Q: What is the target, and where does the antibody sit on it?

A: It is an archease domain-containing protein from a Candidatus Acetothermia bacterium, possibly just one domain of it. The site spans several beta strands and the C-terminal tail.

Q: The target sequence is: MEEIIIQRDEQNRILGLTGRGMEEGSLATTSTLHFLQATISSMTDYLHVTPDFSVGKELHLVVDRSDSHLNREIDAIMETLVIGLKMLAKEYPGDFVVHEATVSIRV

The starting antibody Fv is: VH: EVQLVESGGGLVQPGGSLKLSCAASGFTLSKYYVHWVRQASGKGLEWVGRIESKSNNYATAYAASMRGRLTISRDDSKNTAFLQMNSLKSDDTAMYYCVIYQVTGPPQWGQGTLVTVSS VL: DIVMTQSPLSLSVTPGEPASISCRSSQSLYREGQLQEIEWYLQKPGQSPQPLIYLIILRASGVPDRFSGSGSGTDFTLKIIRVEAEDAGTYYCMQAQHLPPTFGQGTRLEIK

The predicted pose of the binder on its target:
């Protein structure tokens, strides 16, 4: 079971995501990694911001919102990613789930 | 490696004051909220307060039992947060921990510093 | 403040057997479509609390697969499939969803 947790702030902006249960050779995992690579490349190459990204037992992505002038562009990119991930979850309902969490007290 | 190290604990008389430090290494503290949590000997854990990041204007929040006696501050140029405690009482005797939260991943805890308030 | 109530307060388990610890909140933490901010900690004598689980279900780095978390709303559970000697200590749950964050009173796990 691949699980993605979207972490948002009190303003409903995406701060990052956590992925677990990634499975080598899985179509769901391969599609997730492609979406993430496109998202990261959009931020680095187009917006010139570098998100923190790591893949190991768990996948972690943290967006860089240090330049608040880019918040609208970051939101558009990240919400597109989340829509894509939710479409994957509908396609693979036994193998893939997306959770949401608001983490404003913690972060 | 990511570390949080608390210091400044010790023995103090009731009514006294003490300032604790939480020094971060291996990461930049300025991006994170810093929380303080305490644990009296043989008892449970109690959240004490927090200070927010620079982007949130260093806003603070405190446990109701501690309001008016505590000031949480930070110096991001020294990668350090502080807990100033005033008008200390015997029931403030505890191990004090600093805790940070990242956007993803588990919280990071320091090893704690002991405060003893005794007449 | 939200009171977190743990059950049992003390548990003695034979190595290799399962253990289960319950945590109940005094008011519902349910948010439709969202995980609640529930954390579990293990504290060994003379040590700081170490994170085990966050966001109900996520294992902290280095935590073995035998630990799992579940629950929703008011009722949350930590399970250990096969208890090992190194699992001895005091377990705390915590809600981080509402100010002030609050901890359960603790559950002491002893190995027979």
């Amino acid at each position: 079971m691949e699980e993605i947790i979207i972490q948002r702030d009190e303003q409903n902006r995406i701060l990052g995501l956590t992925g677990r249960g990634m499975e080598e050779g899985s179509l769901a995992t391969t599609s997730t990694l492609h979406f993430l690579q496109a998202t990261i490349s959009s931020m680095t190459d187009y917006l010139h911001v570098t998100p923190d990204f790591s893949v190991g037992k768990e996948l972690h992505l943290v967006v860089d919102r240090s330049d608040s002038h880019l918040n609208r562009e970051i939101d558009a990119i990240m919400e597109t990613l989340v829509i894509g991930l939710k479409m994957l979850a509908k396609e693979y309902p036994g193998d893939f789930v997306v959770h949401e969490a608001t983490v404003s007290i913690r972060v | 490696e990511v570390q949080l190290v608390e210091s400044g604990g010790g023995l103090v008389q009731p009514g006294g004051s003490l300032k604790l430090s939480c020094a971060a290494s291996g990461f930049t503290l300025s991006k994170y909220y810093v929380h303080w949590v305490r644990q009296a000997s043989g008892k449970g854990l109690e959240w004490v307060g927090r200070i927010e990041s620079k982007s949130n204007n260093y806003a603070t929040a405190y446990a109701a039992s501690m309001r008016g006696r505590l000031t949480i501050s930070r110096d991001d140029s020294k990668n350090t947060a502080f807990l100033q405690m005033n008008s200390l009482k015997s029931d403030d005797t505890a191990m004090y921990y600093c805790v940070i939260y990242q956007v993803t991943g588990p919280p990071q805890w320091g090893q704690g510093t002991l405060v003893t308030v005794s007449s | 403040d939200i009171v977190m109530t743990q059950s049992p307060l003390s548990l003695s388990v034979t190595p290799g057997e399962p253990a289960s610890i319950s945590c109940r909140s005094s008011q519902s933490l349910y948010r439709e479509g969202q995980l609640q901010e529930i954390e579990w900690y293990l504290q060994k004598p003379g040590q700081s609390p170490q994170p085990l689980i966050y966001l109900i279900i996520l294992r902290a780095s280095g935590v073995p697969d035998r630990f799992s978390g579940s629950g929703s709303g008011t009722d949350f559970t930590l399970k250990i499939i096969r208890v090992e000697a190194e699992d001895a200590g005091t377990y705390y749950c915590m809600q981080a969803q509402h100010l002030p964050p609050t901890f359960g009173q603790g559950t002491r796990l002893e190995i027979k």

How should I read the results?

A: All structures and binding outcomes here are computed predictions, with no laboratory measurement behind them. Numbering is sequential along each chain. Antibody residues are marked VH or VL, and unmarked residues belong to the target.

Q: The first mutant is VL Ile56Glu, at a position with no steady target contact. What happens?

A: It ranks higher and becomes the running best. The glutamate finds no steady partner either, and VL Leu58 loses contact with Thr18, so the contacts don't explain the gain.

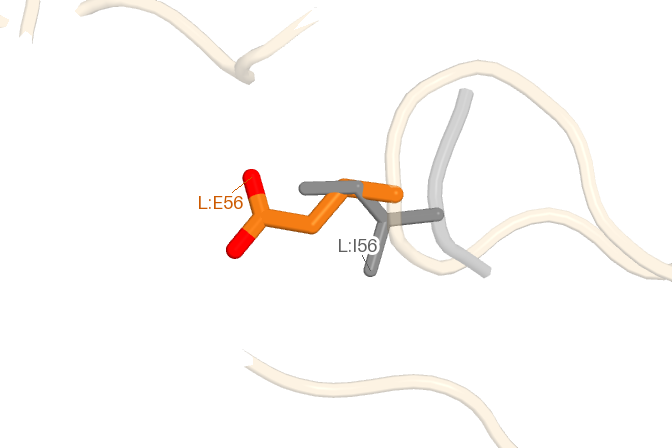
VL Ile56Glu has no target residue near enough to draw; close-ups show the old side chain gray, the new one orange and target residues blue. Here and below, any dashes link polar atoms that lie close in one sampled model; a bond that most other predictions lack is treated as absent in the text.

Q: What about VL Arg31Lys + VL Tyr54Lys? The arginine hydrogen-bonds to the Thr102 backbone, while the framework tyrosine grazes Glu58 and Arg106.

A: Computed binding goes down, so neither is kept. VL Lys31 preserves the hydrogen bond, VL Lys54 only brushes Gln7, and VL Leu58 comes away from Arg20. Losing the aromatic ring may unsettle the neighbouring loop, though either mutation could be responsible.

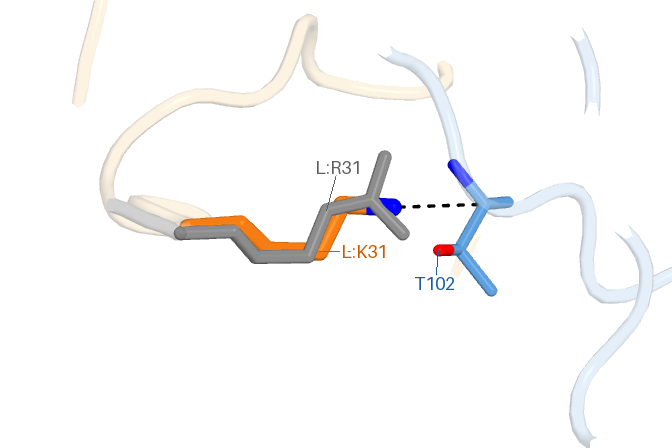
VL Arg31Lys is shown with target Thr102.

Q: VL Leu35 rests against Ile5 and His99 and pairs backbone to backbone with Glu100. How does VL Leu35Phe fare?

A: It ranks lower, and leucine stays. Phenylalanine makes the same contacts, leaving the cause unclear; perhaps a flat, rigid ring fits this patch less well.

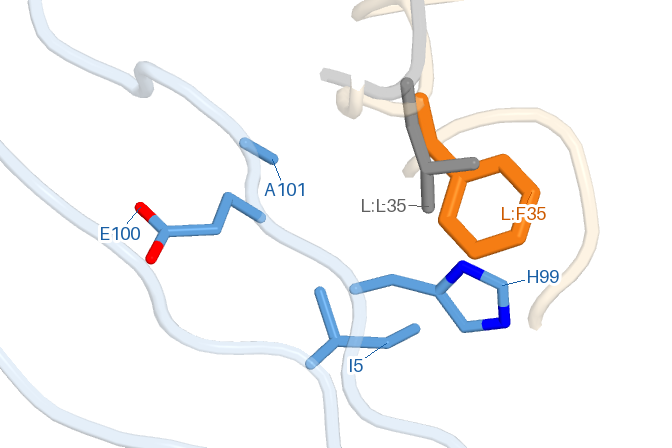
VL Leu35Phe appears beside target Ile5, His99, Glu100 and Ala101.

Q: Next is VH Thr104Tyr + VL Glu39Asp + VL Gln97Met. The threonine touches Leu17 and hydrogen-bonds to His60, the glutamate forms a salt bridge with Arg106, and the glutamine skims Ser104 and Ile105.

A: This mutant ranks far lower and is dropped. VH Tyr104 lies against His60 and Val62 without the hydrogen bond, VL Asp39 hardly reaches Arg106, and VL Met97 grazes Ser104. Aspartate keeps the charge but is one carbon shorter, and the two lost polar interactions plausibly share the blame.

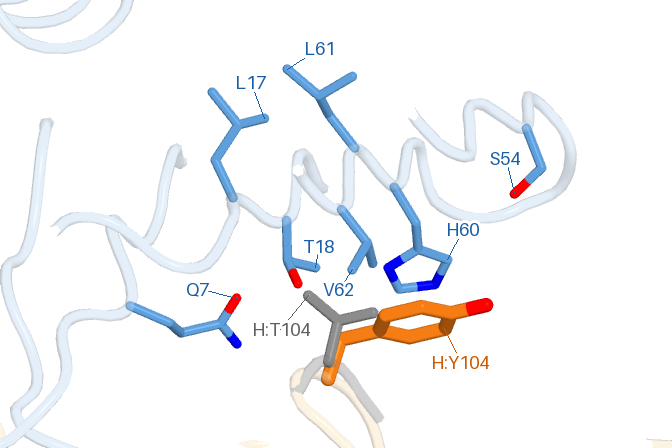
VH Thr104Tyr is shown with target residues including Leu17, His60 and Val62.

Q: And VH Tyr101Met + VL Leu58Arg? The tyrosine leans on Arg106, the leucine on Ile5 and Arg20.

A: The pair is predicted to be damaging and is left behind. VH Met101 still meets Arg106, while VL Arg58 adds a salt bridge to Glu3 and a hydrogen bond to Thr18. It also brings positive charge close to Arg20, which, along with the missing tyrosine ring, may outweigh those gains.

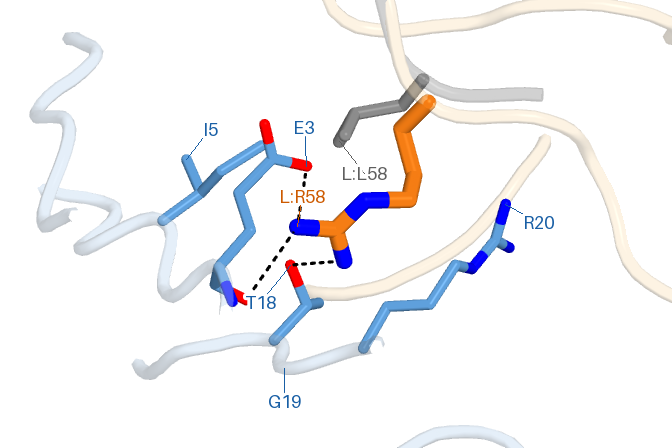
VL Leu58Arg appears with target Glu3, Ile5, Thr18 and Arg20.

Q: Consider VH His35Trp + VH Val103Leu + VL His98Ile. VH His35 hydrogen-bonds to the Ile105 backbone, the valine nestles against Leu15, Val62 and Val107, and VL His98 brushes Ile105.

A: Computed binding goes down, so the running best stands. VH Leu103 keeps its partners and adds Gln7, but VH Trp35 loses the hydrogen bond and, like VL Ile98, scarcely meets Ile105. Tryptophan may be too bulky there, although its effect isn't isolated.

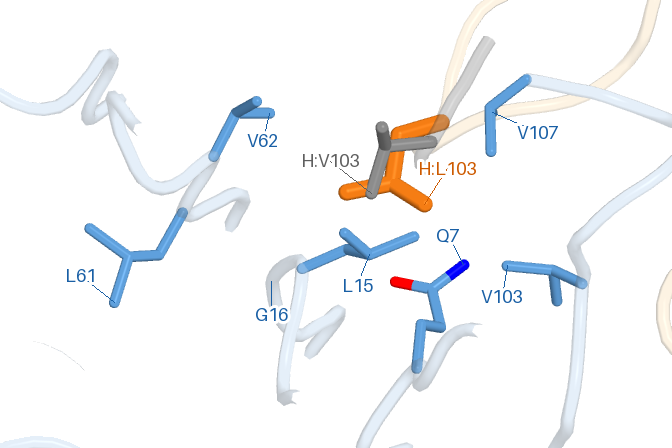
VH Val103Leu is drawn among target Gln7, Leu15, Val62 and Val107.

Q: What does VL Tyr54Pro + VL Leu58Phe do? The tyrosine lightly touches Glu58 and Arg106, and the leucine sits against Ile5 and Arg20.

A: It ranks lower and is discarded. VL Phe58 keeps both partners, and VL Pro54 grazes Arg106. The contacts offer little explanation, but proline lacks a backbone NH and might strain the framework.

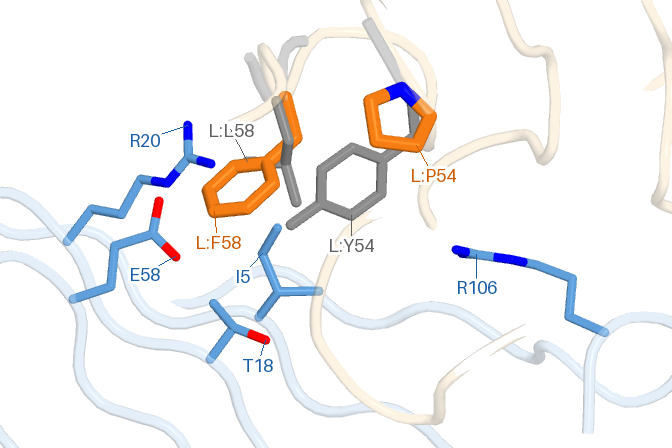
VL Tyr54Pro + VL Leu58Phe is shown with target Ile5, Arg20, Glu58 and Arg106.

Q: Then comes VL Leu35Arg + VL Leu55Asp. The first leucine contacts Ile5, His99 and the Glu100 backbone; the second covers Ala101.

A: Computed binding goes down sharply, and both leucines stay. VL Arg35 gains a salt bridge to Glu3 and a hydrogen bond to His99 but gives up Ile5. VL Asp55 leaves Ala101 and just reaches Gln7. Charged groups are costly to strip of water and probably suit this nonpolar patch poorly.

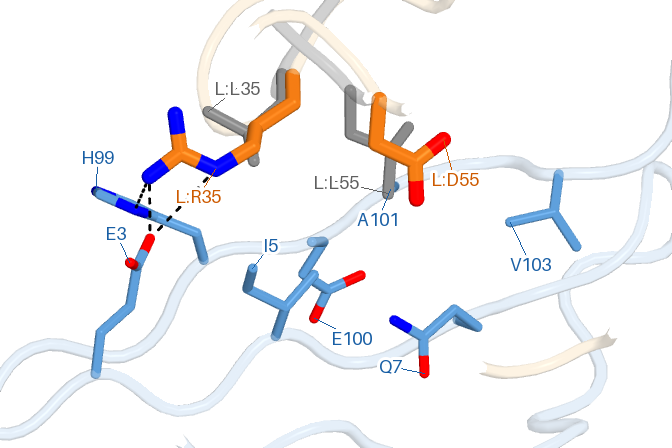
VL Leu35Arg + VL Leu55Asp appears with target Glu3, Ile5, Gln7, His99 and Ala101.

Q: How about VH Gln102Tyr + VL Gln34Thr? The VH glutamine skims Arg106 and Val107, while the VL one lies along Glu100 and Ala101 and hydrogen-bonds to Thr102.

A: This pair is predicted to be advantageous and joins the running best. VH Tyr102 makes a backbone hydrogen bond to Arg106, and VL Thr34 touches only Glu100. Further backbone bonds link VL Gly33 to Glu100 and VH Val103 to Gln7, although VL Glu39 loses its salt bridge to Arg106. Better seating of the loops may explain the gain, but neither mutation earns sole credit.

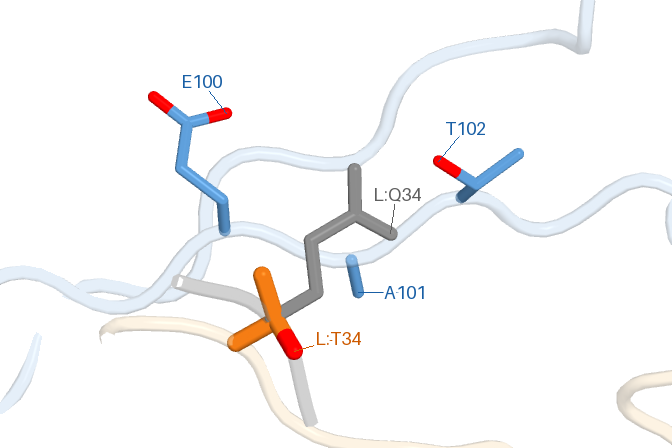
VL Gln34Thr is shown with target Glu100, Ala101 and Thr102.

Q: VH Thr104 now presses against His60 and hydrogen-bonds to it. What follows from VH Thr104Ser?

A: The mutant ranks far lower, so threonine remains. Serine keeps both interactions and even adds a hydrogen bond to Thr18, so the contacts don't account for the drop. Threonine's extra methyl group may fill space or steady the loop.

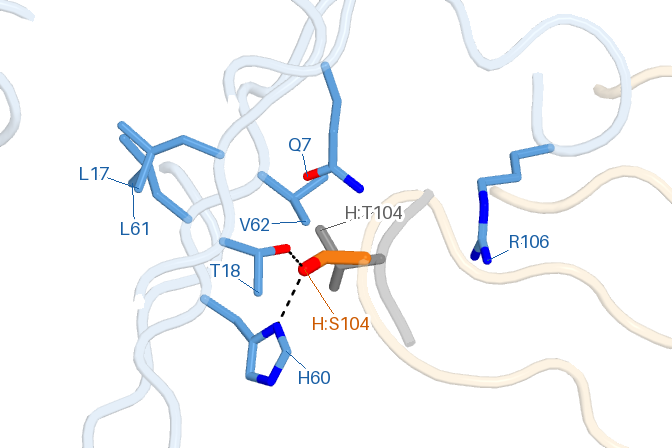
VH Thr104Ser appears with target residues including Thr18, His60 and Val62.

Q: Take VH Tyr101Arg + VL Leu58Ile + VL Gln97Ile. The tyrosine contacts Ile105, Arg106 and the Val107 backbone. The leucine meets Ile5, Thr18 and Arg20, and the glutamine hydrogen-bonds to the Thr102 backbone.

A: Computed binding goes up, and all three are carried forward. VH Arg101 only grazes Val107, VL Ile58 retains Ile5 and Arg20, and VL Ile97 forms a backbone hydrogen bond to Ser104. The antibody shifts on the target, and Arg106 gains a salt bridge with VH Glu52 and a bond from VH Arg50 to its backbone. The benefit may come from this rearranged hold on the tail.

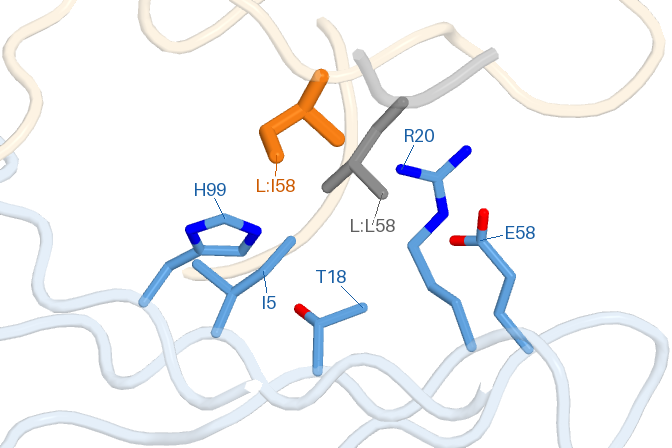
VL Leu58Ile is drawn with target residues including Ile5, Thr18 and Arg20.

Q: VL Leu55 still covers Ala101. What is the prediction for VL Leu55Met?

A: It is predicted to be severely damaging and isn't kept. Methionine reaches Val103 as well as Ala101, but VL Thr34 loses the hydrogen bonds it now makes to the Glu100 and Ala101 backbones. The longer side chain may nudge that loop away from the strand.

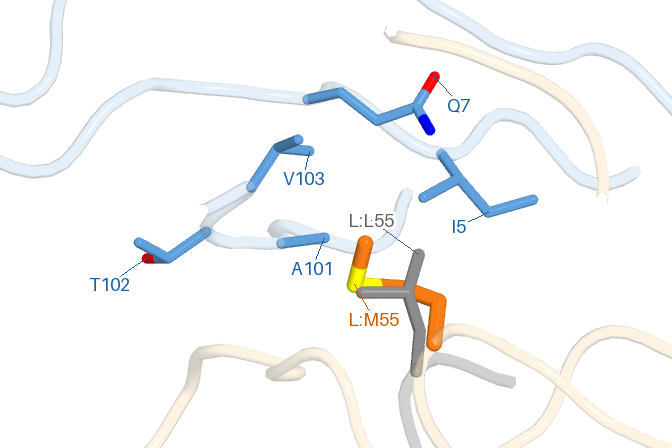
VL Leu55Met is shown near target Ala101, Thr102 and Val103.

Q: In the running best, VH Tyr102 hydrogen-bonds to Asp52 and lies against it and Val62. What about VH Tyr102Ile?

A: That ranks lower, so tyrosine stays. Isoleucine makes no lasting target contact, probably because it lacks both the ring's reach and its hydroxyl.

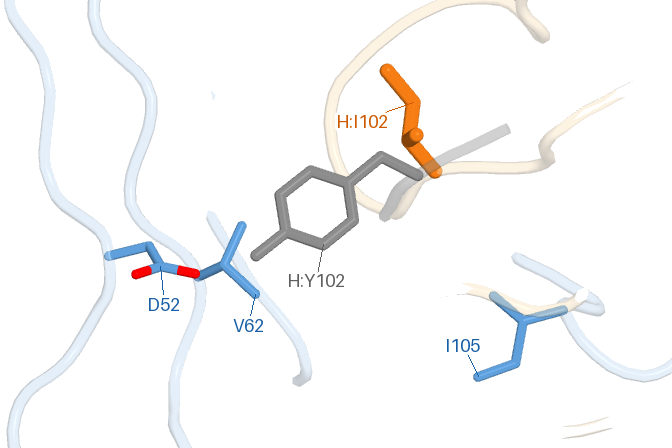
VH Tyr102Ile appears with target Asp52, Val62 and Ile105.

Q: And VH Lys31His + VH Val103Phe + VL Arg59Trp? The lysine forms a salt bridge with Asp52, the valine fits against Gln7, Leu15 and Val62, and the arginine's backbone bonds to Arg20.

A: Computed binding goes down steeply, and the mutant is set aside. Its placement on the target is too uncertain for contacts to be read. Crowding by phenylalanine or loss of lysine's charge could contribute, but both are guesses.

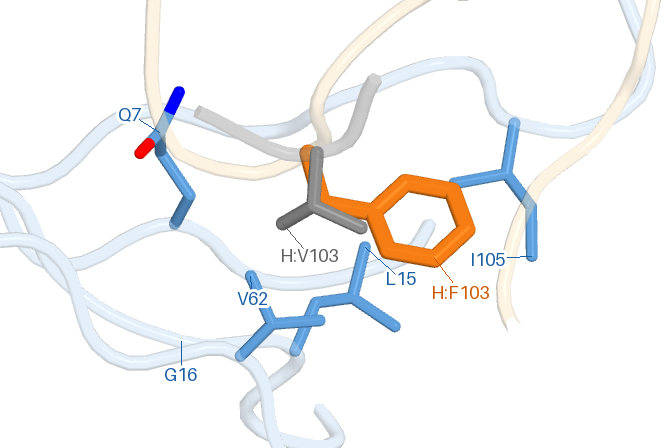
VH Val103Phe is shown with target residues including Gln7, Leu15 and Val62.

Q: What of VH Tyr102Asn + VH Thr104Leu + VL Ile97Val? The tyrosine engages Asp52 and Val62, the threonine His60, and the isoleucine's backbone Ser104.

A: It ranks lower, leaving the running best unchanged. VH Asn102 has no steady partner, and VL Val97 makes only glancing contacts. VH Leu104 spreads over Gln7, Gly16, Leu17, His60 and Val62. All three positions lose a hydrogen bond, which the extra packing apparently cannot repay.

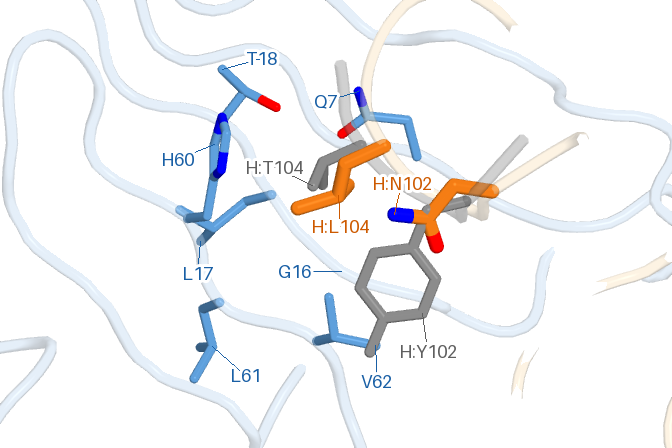
VH Tyr102Asn + VH Thr104Leu appears with target Gln7, Leu17, His60 and Val62.

Q: Next is VH Arg50Tyr + VL Thr34Gly + VL Leu99Tyr. The arginine bonds to the Arg106 backbone, the threonine hydrogen-bonds along Glu100 to Thr102, and the leucine touches Val107.

A: The combination is predicted to be damaging and isn't adopted. VH Tyr50 rests on Arg106 without the bond, VL Gly34 merely brushes Glu100, and VL Tyr99 has no stable contact. Lost hydrogen bonds are a likely cause, though the three effects can't be separated.

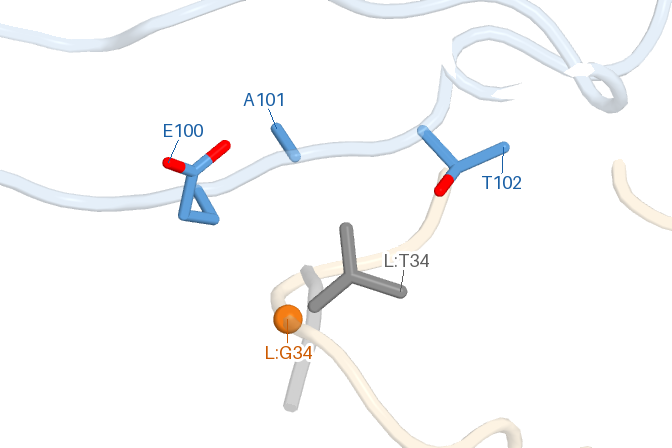
VL Thr34Gly is shown with target Glu100, Ala101 and Thr102.

Q: Which design is best overall?

A: The one carrying VH Tyr101Arg + VH Gln102Tyr + VL Gln34Thr + VL Ile56Glu + VL Leu58Ile + VL Gln97Ile. It ranks far higher than the start, and its interface is predicted with confidence.

Its sequence is: VH: EVQLVESGGGLVQPGGSLKLSCAASGFTLSKYYVHWVRQASGKGLEWVGRIESKSNNYATAYAASMRGRLTISRDDSKNTAFLQMNSLKSDDTAMYYCVIRYVTGPPQWGQGTLVTVSS VL: DIVMTQSPLSLSVTPGEPASISCRSSQSLYREGTLQEIEWYLQKPGQSPQPLIYLEIIRASGVPDRFSGSGSGTDFTLKIIRVEAEDAGTYYCMQAIHLPPTFGQGTRLEIK

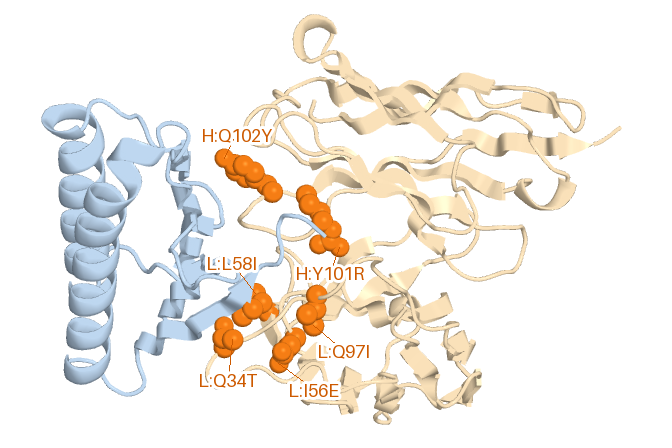
The final complex shows the target pale blue, the binder pale orange and side chains that differ from the start as orange spheres.

Q: So what does this target want from a binder?

A: The predictions favor hydrogen bonds along the Glu100 to Thr102 strand, supplied by VL Thr34, VL Arg31 and the backbone of VL Leu35. Beside these, they favor branched aliphatic side chains: VL Leu35 on His99 and Ala101, VL Leu55 on Ala101, and VL Ile58 on Ile5 and Arg20.

In VH, they favor Thr104 against His60, compact Val103 against Leu15 and Val62, and Tyr102 and positively charged Lys31 facing Asp52. The modelled tail is held by VH Tyr33, VH Arg50 and VH Glu52 around Arg106, with nonpolar VL Leu99 and VL Pro101 at Val107.

Single mutations give the clearest support for VL Leu35, VL Leu55, VH Tyr102 and VH Thr104, where even similar replacements can lower computed binding greatly. Combined mutants argue more tentatively against charges at the VL aliphatic positions, proline at VL position 54, and trading hydrogen bonds for bulk. Added contacts alone are a poor guide, since several mutants gain them and still rank lower.